# Antibody edits against a basic surface of a YlxR protein

An arginine on the target, a YlxR domain-containing protein from Bacillota, sat within a cluster of acidic side chains from the starting antibody Fv. All structures and binding effects here came from prediction, so they are informed guesses rather than measurements.

Target sequence: MRKIPQRTCIVCGEKIDKKNLIRVVKNKEGEVFYDPTGKANGRGAYLCGSDECTEAILKKNALNRAFKMEIDEAVKLKIMDDVKNAKK

Starting Fv: VH: EVQLVQSGAEVKKPGESLKISCKGSGYDFEDYDIGWVRQMPGKGLEWMGLIDIADDFAEYSPSFQGQVTISADKSITTAYLQWSSLKASDTAMYYCARLDNITTGTLDSWGQGTLVTVSS VL: DIVMTQTPLSSPVTLGQPASISCRSSQSLQNINGIYGLSWLQQRPGQPPRLLIYEASTRFSGVPDRFSGSGAGTDFTLKISRVEAEDVGVYYCMQSLLYPETFGGGTKVEIK

A model of the two together, with the target as the first chain:
Amino acid sequence: MRKIPQRTCIVCGEKIDKKNLIRVVKNKEGEVFYDPTGKANGRGAYLCGSDECTEAILKKNALNRAFKMEIDEAVKLKIMDDVKNAKK
Amino acid sequence: EVQLVQSGAEVKKPGESLKISCKGSGYDFEDYDIGWVRQMPGKGLEWMGLIDIADDFAEYSPSFQGQVTISADKSITTAYLQWSSLKASDTAMYYCARLDNITTGTLDSWGQGTLVTVSS
Amino acid sequence: DIVMTQTPLSSPVTLGQPASISCRSSQSLQNINGIYGLSWLQQRPGQPPRLLIYEASTRFSGVPDRFSGSGAGTDFTLKISRVEAEDVGVYYCMQSLLYPETFGGGTKVEIK
């Protein structure tokens, strides 16, 4: 039997099926980006996609804590916009 | 009960390969990272790196990058630490520990340790 | 890398008396949410380490209340209010705020 894997939203803590989460990736080069495919190589940080959790990318620096690194504000803005655009 | 059980002590010669294991139980293995910590005889703790089980992604402390390989097999809830060619300076105790990467950032459960002795 | 400096290296203590261990970091360990990425570990002789305190001051489950953590910014302290025989061992601070995680050098607590 195969189960759909679940991940925890880095902001609200809700555990949700991975296919319904938004994935942001840090790759081995330290680049951080939105992964619409779910398959980019790297460490994933997952978001439930609610407006509050999406805004935490910038307002609460949620990705800095998740990846244990400083992340340029321009990079966070791009990721936040990409995530918002992916939600329609 | 959360448990991390490591493979047994190893006595090896320089140049030999080695893969030691850390089997987790009592929790959802994919919800946590597994970190590896070296303790050389009579010395303190050194962070070696971790494996993000969920994404199968290893991250190494800079001083250990290229020196070891960290991996995992989710199907048997086991993480691994391996050397392709051991040196005498690899003689140490090696611990695995469960890392809560989402909330506390803590090593809240530790394996019993694997003693690796490398001598000619 | 964040450097963690512990003092003293050794703390001989009379049974039943307090012990105090210092840890200093090369930069603030406070994250944007006001939480400190600072833990204290105990390693008894011949045993693996175990978690005592996390987030600078929160006692981990099952840890006796004679252990307390305090501090802010770059300066942190672990206190044992009344040292017992089973408290002998080496104590480490650890930061988990920034990659790579780093440990302090350790403080040996022993009965004199």

Numbering is sequential along each chain. Binder residues carry VH or VL, and all others belong to the target. Each round was compared with the reference, the best design up to then.

## Round 1

VH aspartate 33 went to arginine, VH phenylalanine 57 to threonine and VL asparagine 33 to glutamine. The aspartate had paired with Arg43, the ring had lain against Asn27, Lys28, Gly42 and Arg43, and the asparagine had grazed Lys60 and Arg65. With these edits, the predicted grip was far worse. No reliable pose emerged, possibly because the new arginine repelled Arg43.

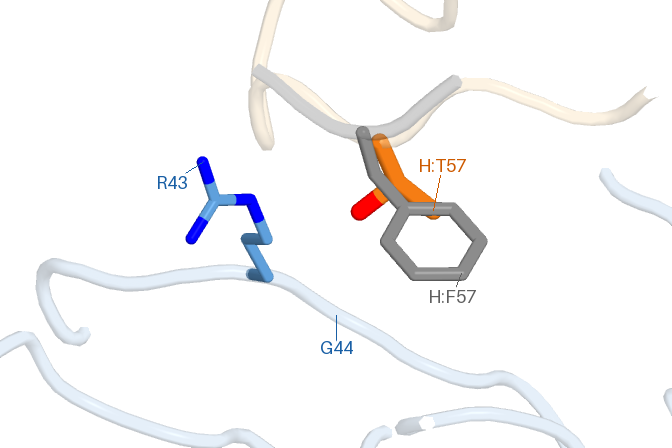
VH phenylalanine 57 (gray) to threonine (orange), with target Arg43 and Gly44 (blue). Each close-up shows one of several predicted models, with close polar atoms joined by dashes; a bond that most other predictions lack is treated as absent in the text.

## Round 2

VH phenylalanine 57, which covered Arg43, went to glutamine, as did VH isoleucine 102, which brushed Thr8 and Arg65. The pair greatly weakened modelled binding and left the pose uncertain. Lost aromatic packing was a plausible cause.

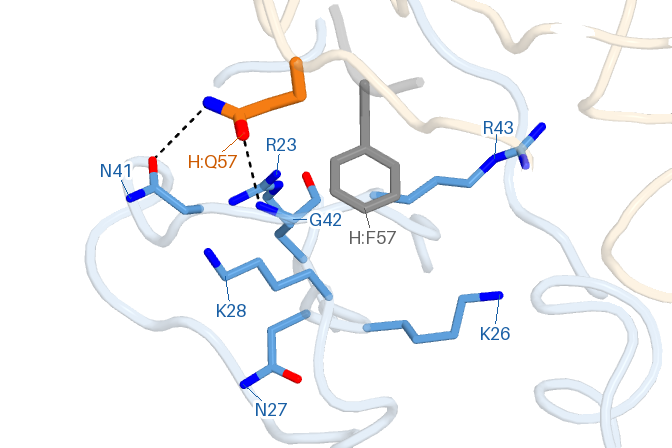
VH phenylalanine 57 to glutamine, with Asn27, Lys28, Gly42 and Arg43.

## Round 3

VH aspartate 33 to isoleucine and VL glutamate 101 to lysine replaced salt-bridge partners of Arg43 and Lys68, respectively. Predicted affinity decreased sharply. The new contacts were unresolved, but a more positive binder probably suited this basic surface poorly.

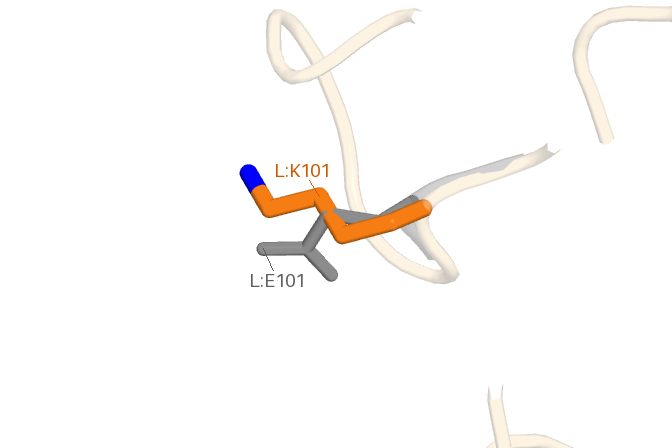
VL glutamate 101 to lysine.

## Round 4

VH aspartate 52 went to arginine and VH glutamate 59 to serine. Both CDR-H2 acids had paired with Arg43, the glutamate also with Lys26. This binder was predicted to grip far worse and had no dependable pose, likely because the acidic cluster was broken.

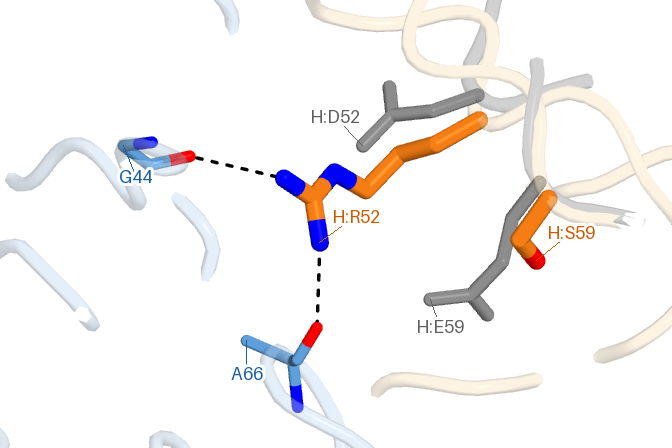
VH aspartate 52 to arginine and VH glutamate 59 to serine, with Gly44 and Ala66.

## Round 5

VH phenylalanine 57 to aspartate and VL leucine 98 to tyrosine changed side chains resting on Arg43 and Met69, respectively. Together they severely weakened computed binding. The pose was unsettled, and a small acid presumably could not replace the ring's broad face.

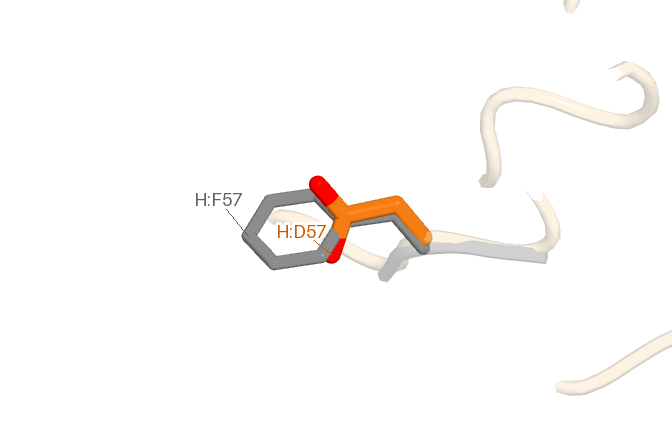
VH phenylalanine 57 to aspartate.

## Round 6

VH asparagine 101 went to tyrosine, VL leucine 98 to aspartate and VL tyrosine 99 to asparagine. In that order, they had skimmed Arg43, leaned on Met69 and bonded backbone to backbone with Lys68. Expected affinity fell steeply, with no trustworthy pose. Placing a charge beside nonpolar Met69 may have contributed.

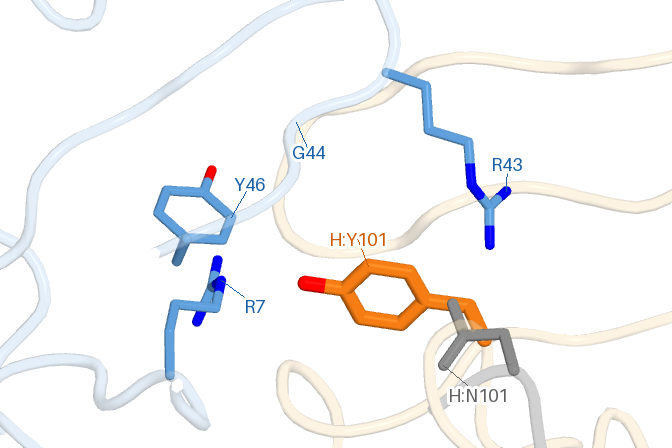
VH asparagine 101 to tyrosine, with Arg7, Arg43, Gly44 and Tyr46.

## Round 7

VH isoleucine 102, lightly touching Thr8 and Arg65, went to glutamate, and VL serine 96, grazing Lys68, went to glutamine. The modelled grip was worse. With faint old contacts and uncertain new ones, the cause was unclear. The starting design remained the reference.

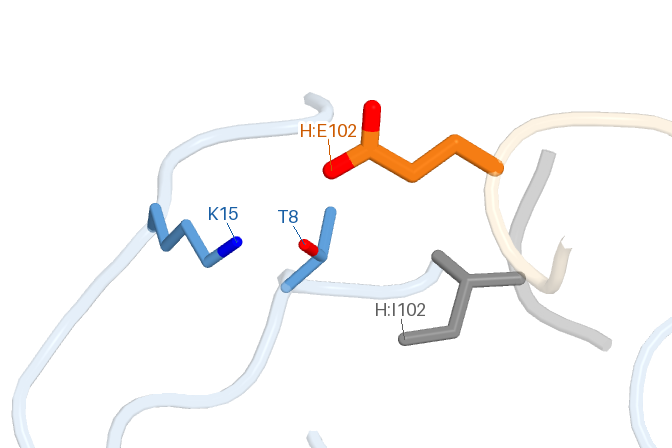
VH isoleucine 102 to glutamate, with Thr8 and Lys15.

## Round 8

VH aspartate 55 went to asparagine in CDR-H2. The acid had paired with Arg23, pressed against Arg43 and hydrogen-bonded to Tyr46 and the Gly44 backbone. This edit greatly strengthened predicted binding, and the variant became the reference.

VH Asn55 hydrogen-bonded to Arg23 and Tyr46, VH Asp52 took over the Gly44 bond, and VL Glu101 settled against Lys68. A neutral amide probably eased repulsion among the crowded CDR-H2 acids while preserving polar contacts, outweighing the lost salt bridge.

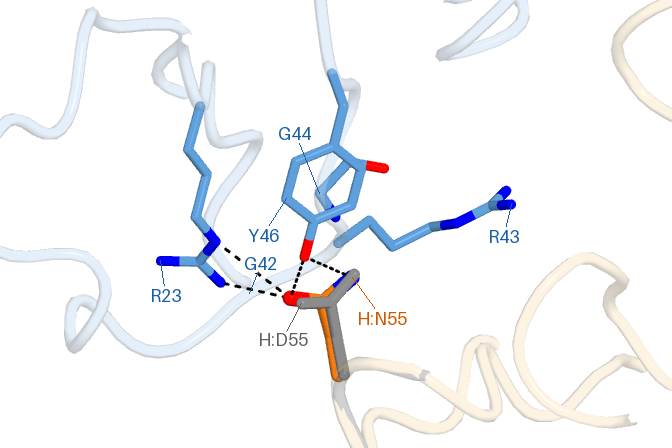
VH aspartate 55 to asparagine, with Arg23, Arg43, Gly44 and Tyr46.

## Round 9

VH asparagine 55 went to glutamate, VL leucine 98 to glutamine and VL glutamate 101 to aspartate. The first had bonded to Arg23 and Tyr46, while the others had rested on Met69 and Lys68. Computed affinity decreased greatly. No pose was reliable, and renewed charge crowding in CDR-H2 was one possible reason.

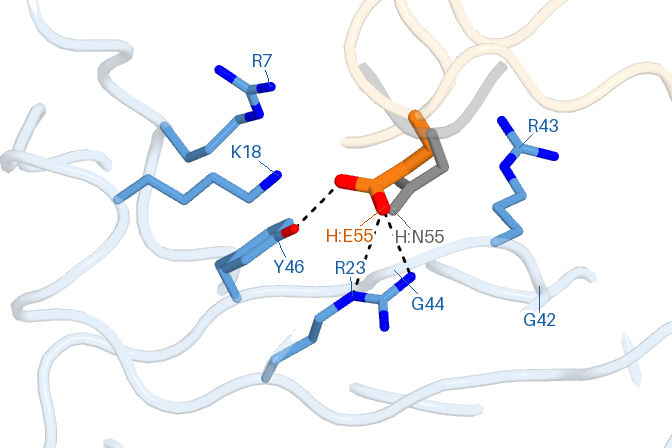
VH asparagine 55 to glutamate, with Arg23, Arg43 and Tyr46.

## Round 10

VH aspartate 33 went to isoleucine, VH asparagine 55 to aspartate and VH phenylalanine 57 to tyrosine. They had supplied an Arg43 salt bridge, bonds to Arg23 and Tyr46, and packing around Lys28 and Arg43. The predicted grip was far worse, and the pose doubtful. Undoing round 8 while removing an Arg43 partner likely mattered, and the tyrosine could not be judged separately.

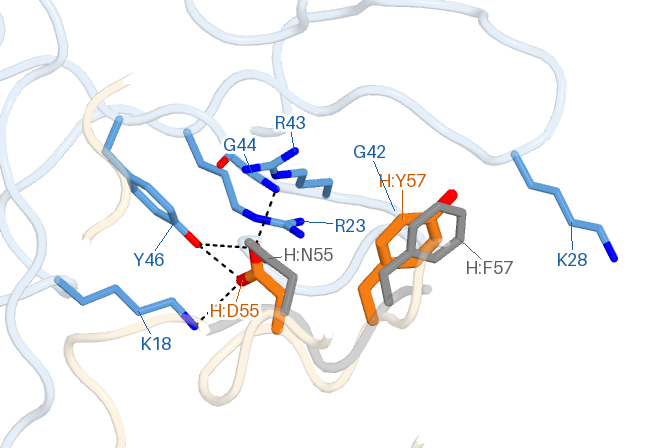
VH asparagine 55 to aspartate and VH phenylalanine 57 to tyrosine, with Arg23, Lys28, Arg43 and Tyr46.

## Round 11

VH aspartate 33, paired with Arg43, went to tyrosine, and VH alanine 54, tucked against Arg7, went to threonine. These edits weakened modelled binding drastically. Contacts could not be assigned, though every replacement of VH Asp33 had removed the same countercharge to Arg43.

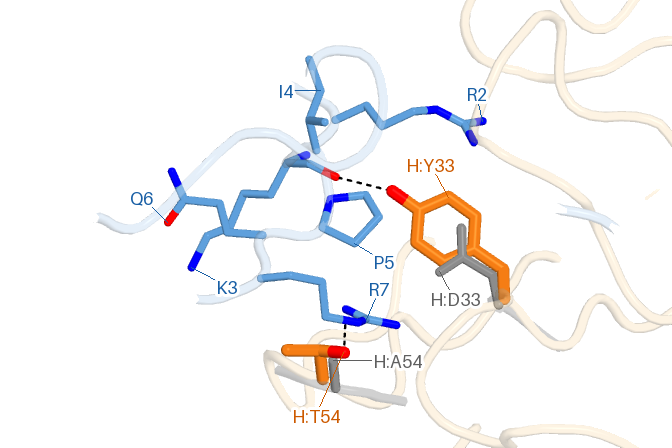
VH aspartate 33 to tyrosine and VH alanine 54 to threonine, with Arg2 through Arg7.

## Round 12

VH isoleucine 102, now resting on Thr8, went to valine. VL asparagine 33, which lay against Lys60 and bonded to its backbone, went to glutamate. Predicted affinity increased, and both edits entered the reference.

The valine lightly touched Thr8, Cys9, Ile10, Gly13 and Arg65. The glutamate lay along Lys60 and Asn61 and bonded to the Asn61 backbone, while VL Asn31 also met Asn61. A closer CDR-L1 fit may have helped, although neither edit was tested alone.

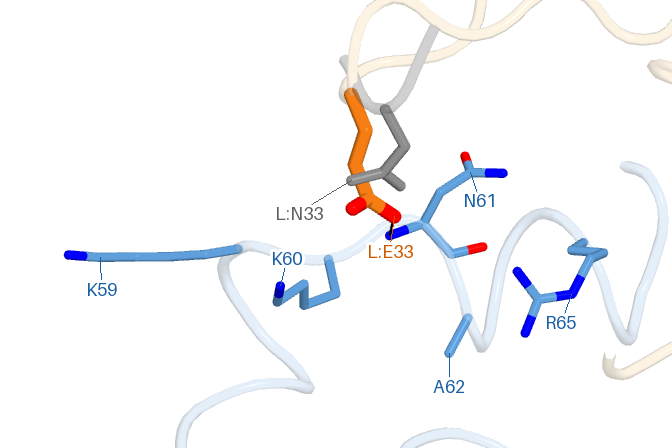
VL asparagine 33 to glutamate, with Lys60, Asn61 and Arg65.

## Round 13

VL asparagine 31, against Asn61, went to aspartate, and VL serine 96, whose backbone bonded to Lys68, went to asparagine. The computed grip was about the same, so the reference stood. The aspartate added a hydrogen bond to Asn61, but VH Asn101 lost one to Lys68, perhaps an even trade. The backbone bond survived.

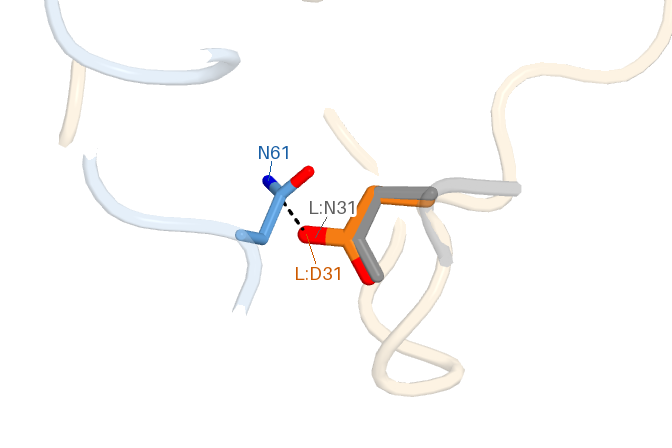
VL asparagine 31 to aspartate, with Asn61.

## Round 14

VH aspartate 28 went to glutamate, VH glutamate 30 to glutamine and VL leucine 97 to glutamate. The original acids had paired with Lys15 and Arg7, respectively, and the leucine had skimmed Lys68 and Met69. The set weakened predicted binding and was dropped.

Both CDR-H1 salt bridges disappeared, and VL Glu97 only grazed Arg65 and Lys68. New bridges from VL Glu33 to Lys60 and VL Glu101 to Lys68 apparently did not compensate.

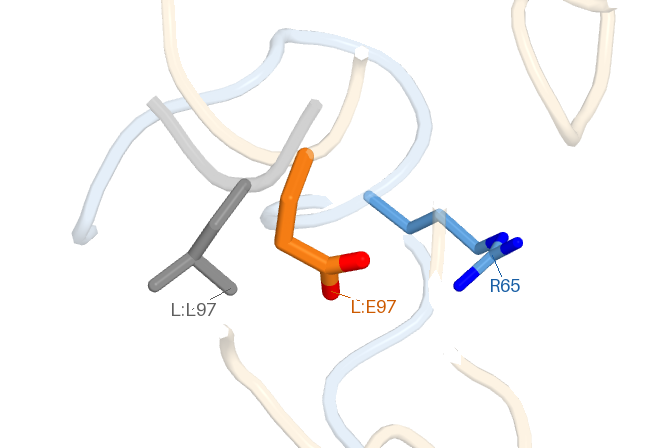
VL leucine 97 to glutamate, with Arg65.

## Round 15

VL glycine 37 went to glutamate, and VL tyrosine 99 and VL glutamate 101 both went to leucine. The glycine had lacked a stable contact, the tyrosine had bonded backbone to backbone with Lys68, and the glutamate had only brushed that lysine. Modelled affinity increased, making this the reference.

VL Glu37 formed a salt bridge with Arg65, as did VL Glu33 with Lys60. VL Leu99 kept the backbone bond and, along with VH Leu99, packed against Lys68, while VL Leu101 made no lasting contact. Charge pairing and nonpolar cover for the lysine's hydrocarbon stem may both have helped.

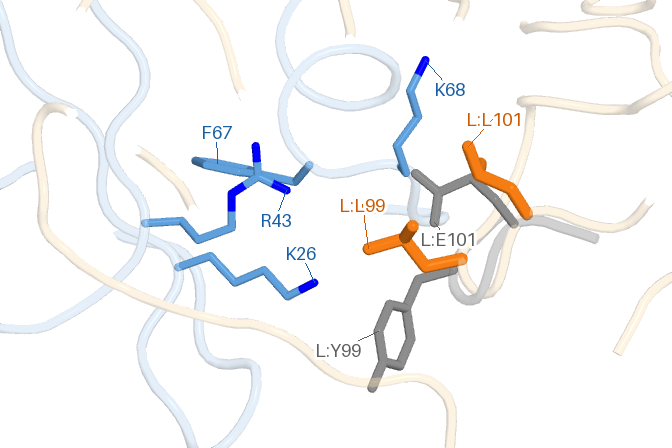
VL tyrosine 99 and VL glutamate 101 to leucine, with Lys26, Arg43, Phe67 and Lys68.

## Round 16

VL isoleucine 32 went to glutamine, VL glutamate 55 to tryptophan and VL serine 96 to aspartate. They had provided packing against Lys60 and Asn61, an Arg65 salt bridge and a backbone bond to Lys68. The expected grip was about the same, and the reference stayed.

The glutamine added hydrogen bonds to Leu58, Lys59, Asn61 and Lys76, and the Lys68 bond persisted. However, the tryptophan found no steady partner and VL Glu33 lost its Lys60 bridge, so gains and losses plausibly cancelled.

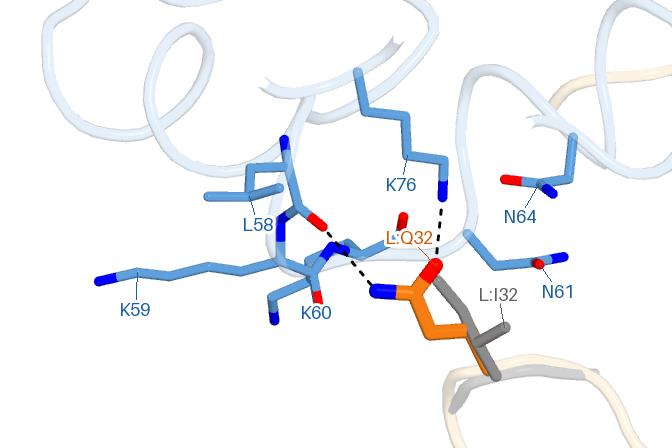
VL isoleucine 32 to glutamine, with Leu58 through Asn61 and Lys76.

## Round 17

VH threonine 104, in glancing contact with Arg65, went to isoleucine. The edit weakened computed binding and was not kept. The isoleucine still grazed Arg65, and the VH Thr103 backbone gained a bond to that arginine, so the contacts did not explain the loss.

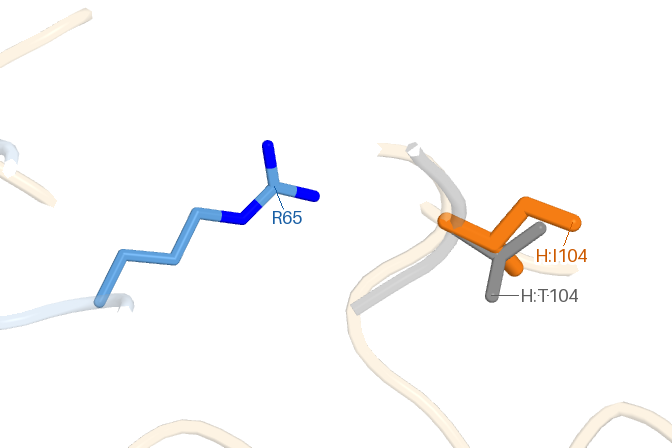
VH threonine 104 to isoleucine, with Arg65.

## What this target wanted

The round 15 design ranked highest, with predicted binding far above the start. It carried VH Asn55 and VH Val102, plus VL Glu33, VL Glu37, VL Leu99 and VL Leu101.

Final Fv: VH: EVQLVQSGAEVKKPGESLKISCKGSGYDFEDYDIGWVRQMPGKGLEWMGLIDIANDFAEYSPSFQGQVTISADKSITTAYLQWSSLKASDTAMYYCARLDNVTTGTLDSWGQGTLVTVSS VL: DIVMTQTPLSSPVTLGQPASISCRSSQSLQNIEGIYELSWLQQRPGQPPRLLIYEASTRFSGVPDRFSGSGAGTDFTLKISRVEAEDVGVYYCMQSLLLPLTFGGGTKVEIK

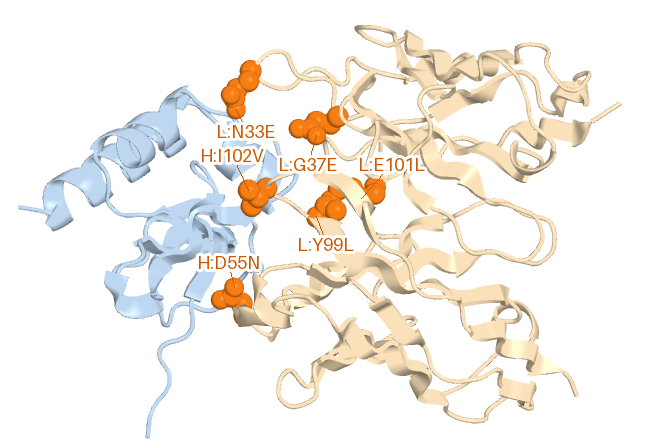
The final complex, with the target pale blue, the binder pale orange and side chains differing from the start as orange spheres.

The predictions favored surrounding Arg43 with acids at VH 33, 52 and 59 and a phenylalanine at VH 57. The clearest preference, isolated by a single edit, was for a neutral amide over an acid at VH 55, facing Arg23 and Tyr46.

Elsewhere, the evidence came mostly from grouped edits and final contacts. It favored acids at VH 28 and 31 for Lys15, VL 33 for Lys60, and VL 37 and 55 for Arg65. Aliphatic side chains suited VH 102 against Thr8 and Ile10, VL 98 against Met69, and position 99 of both chains against Lys68.

The predictions argued against positive charge near Arg43, polar replacements for VH Phe57 or VL Leu98, and isoleucine at VH 104. Even on this basic surface, they did not reward every added acid.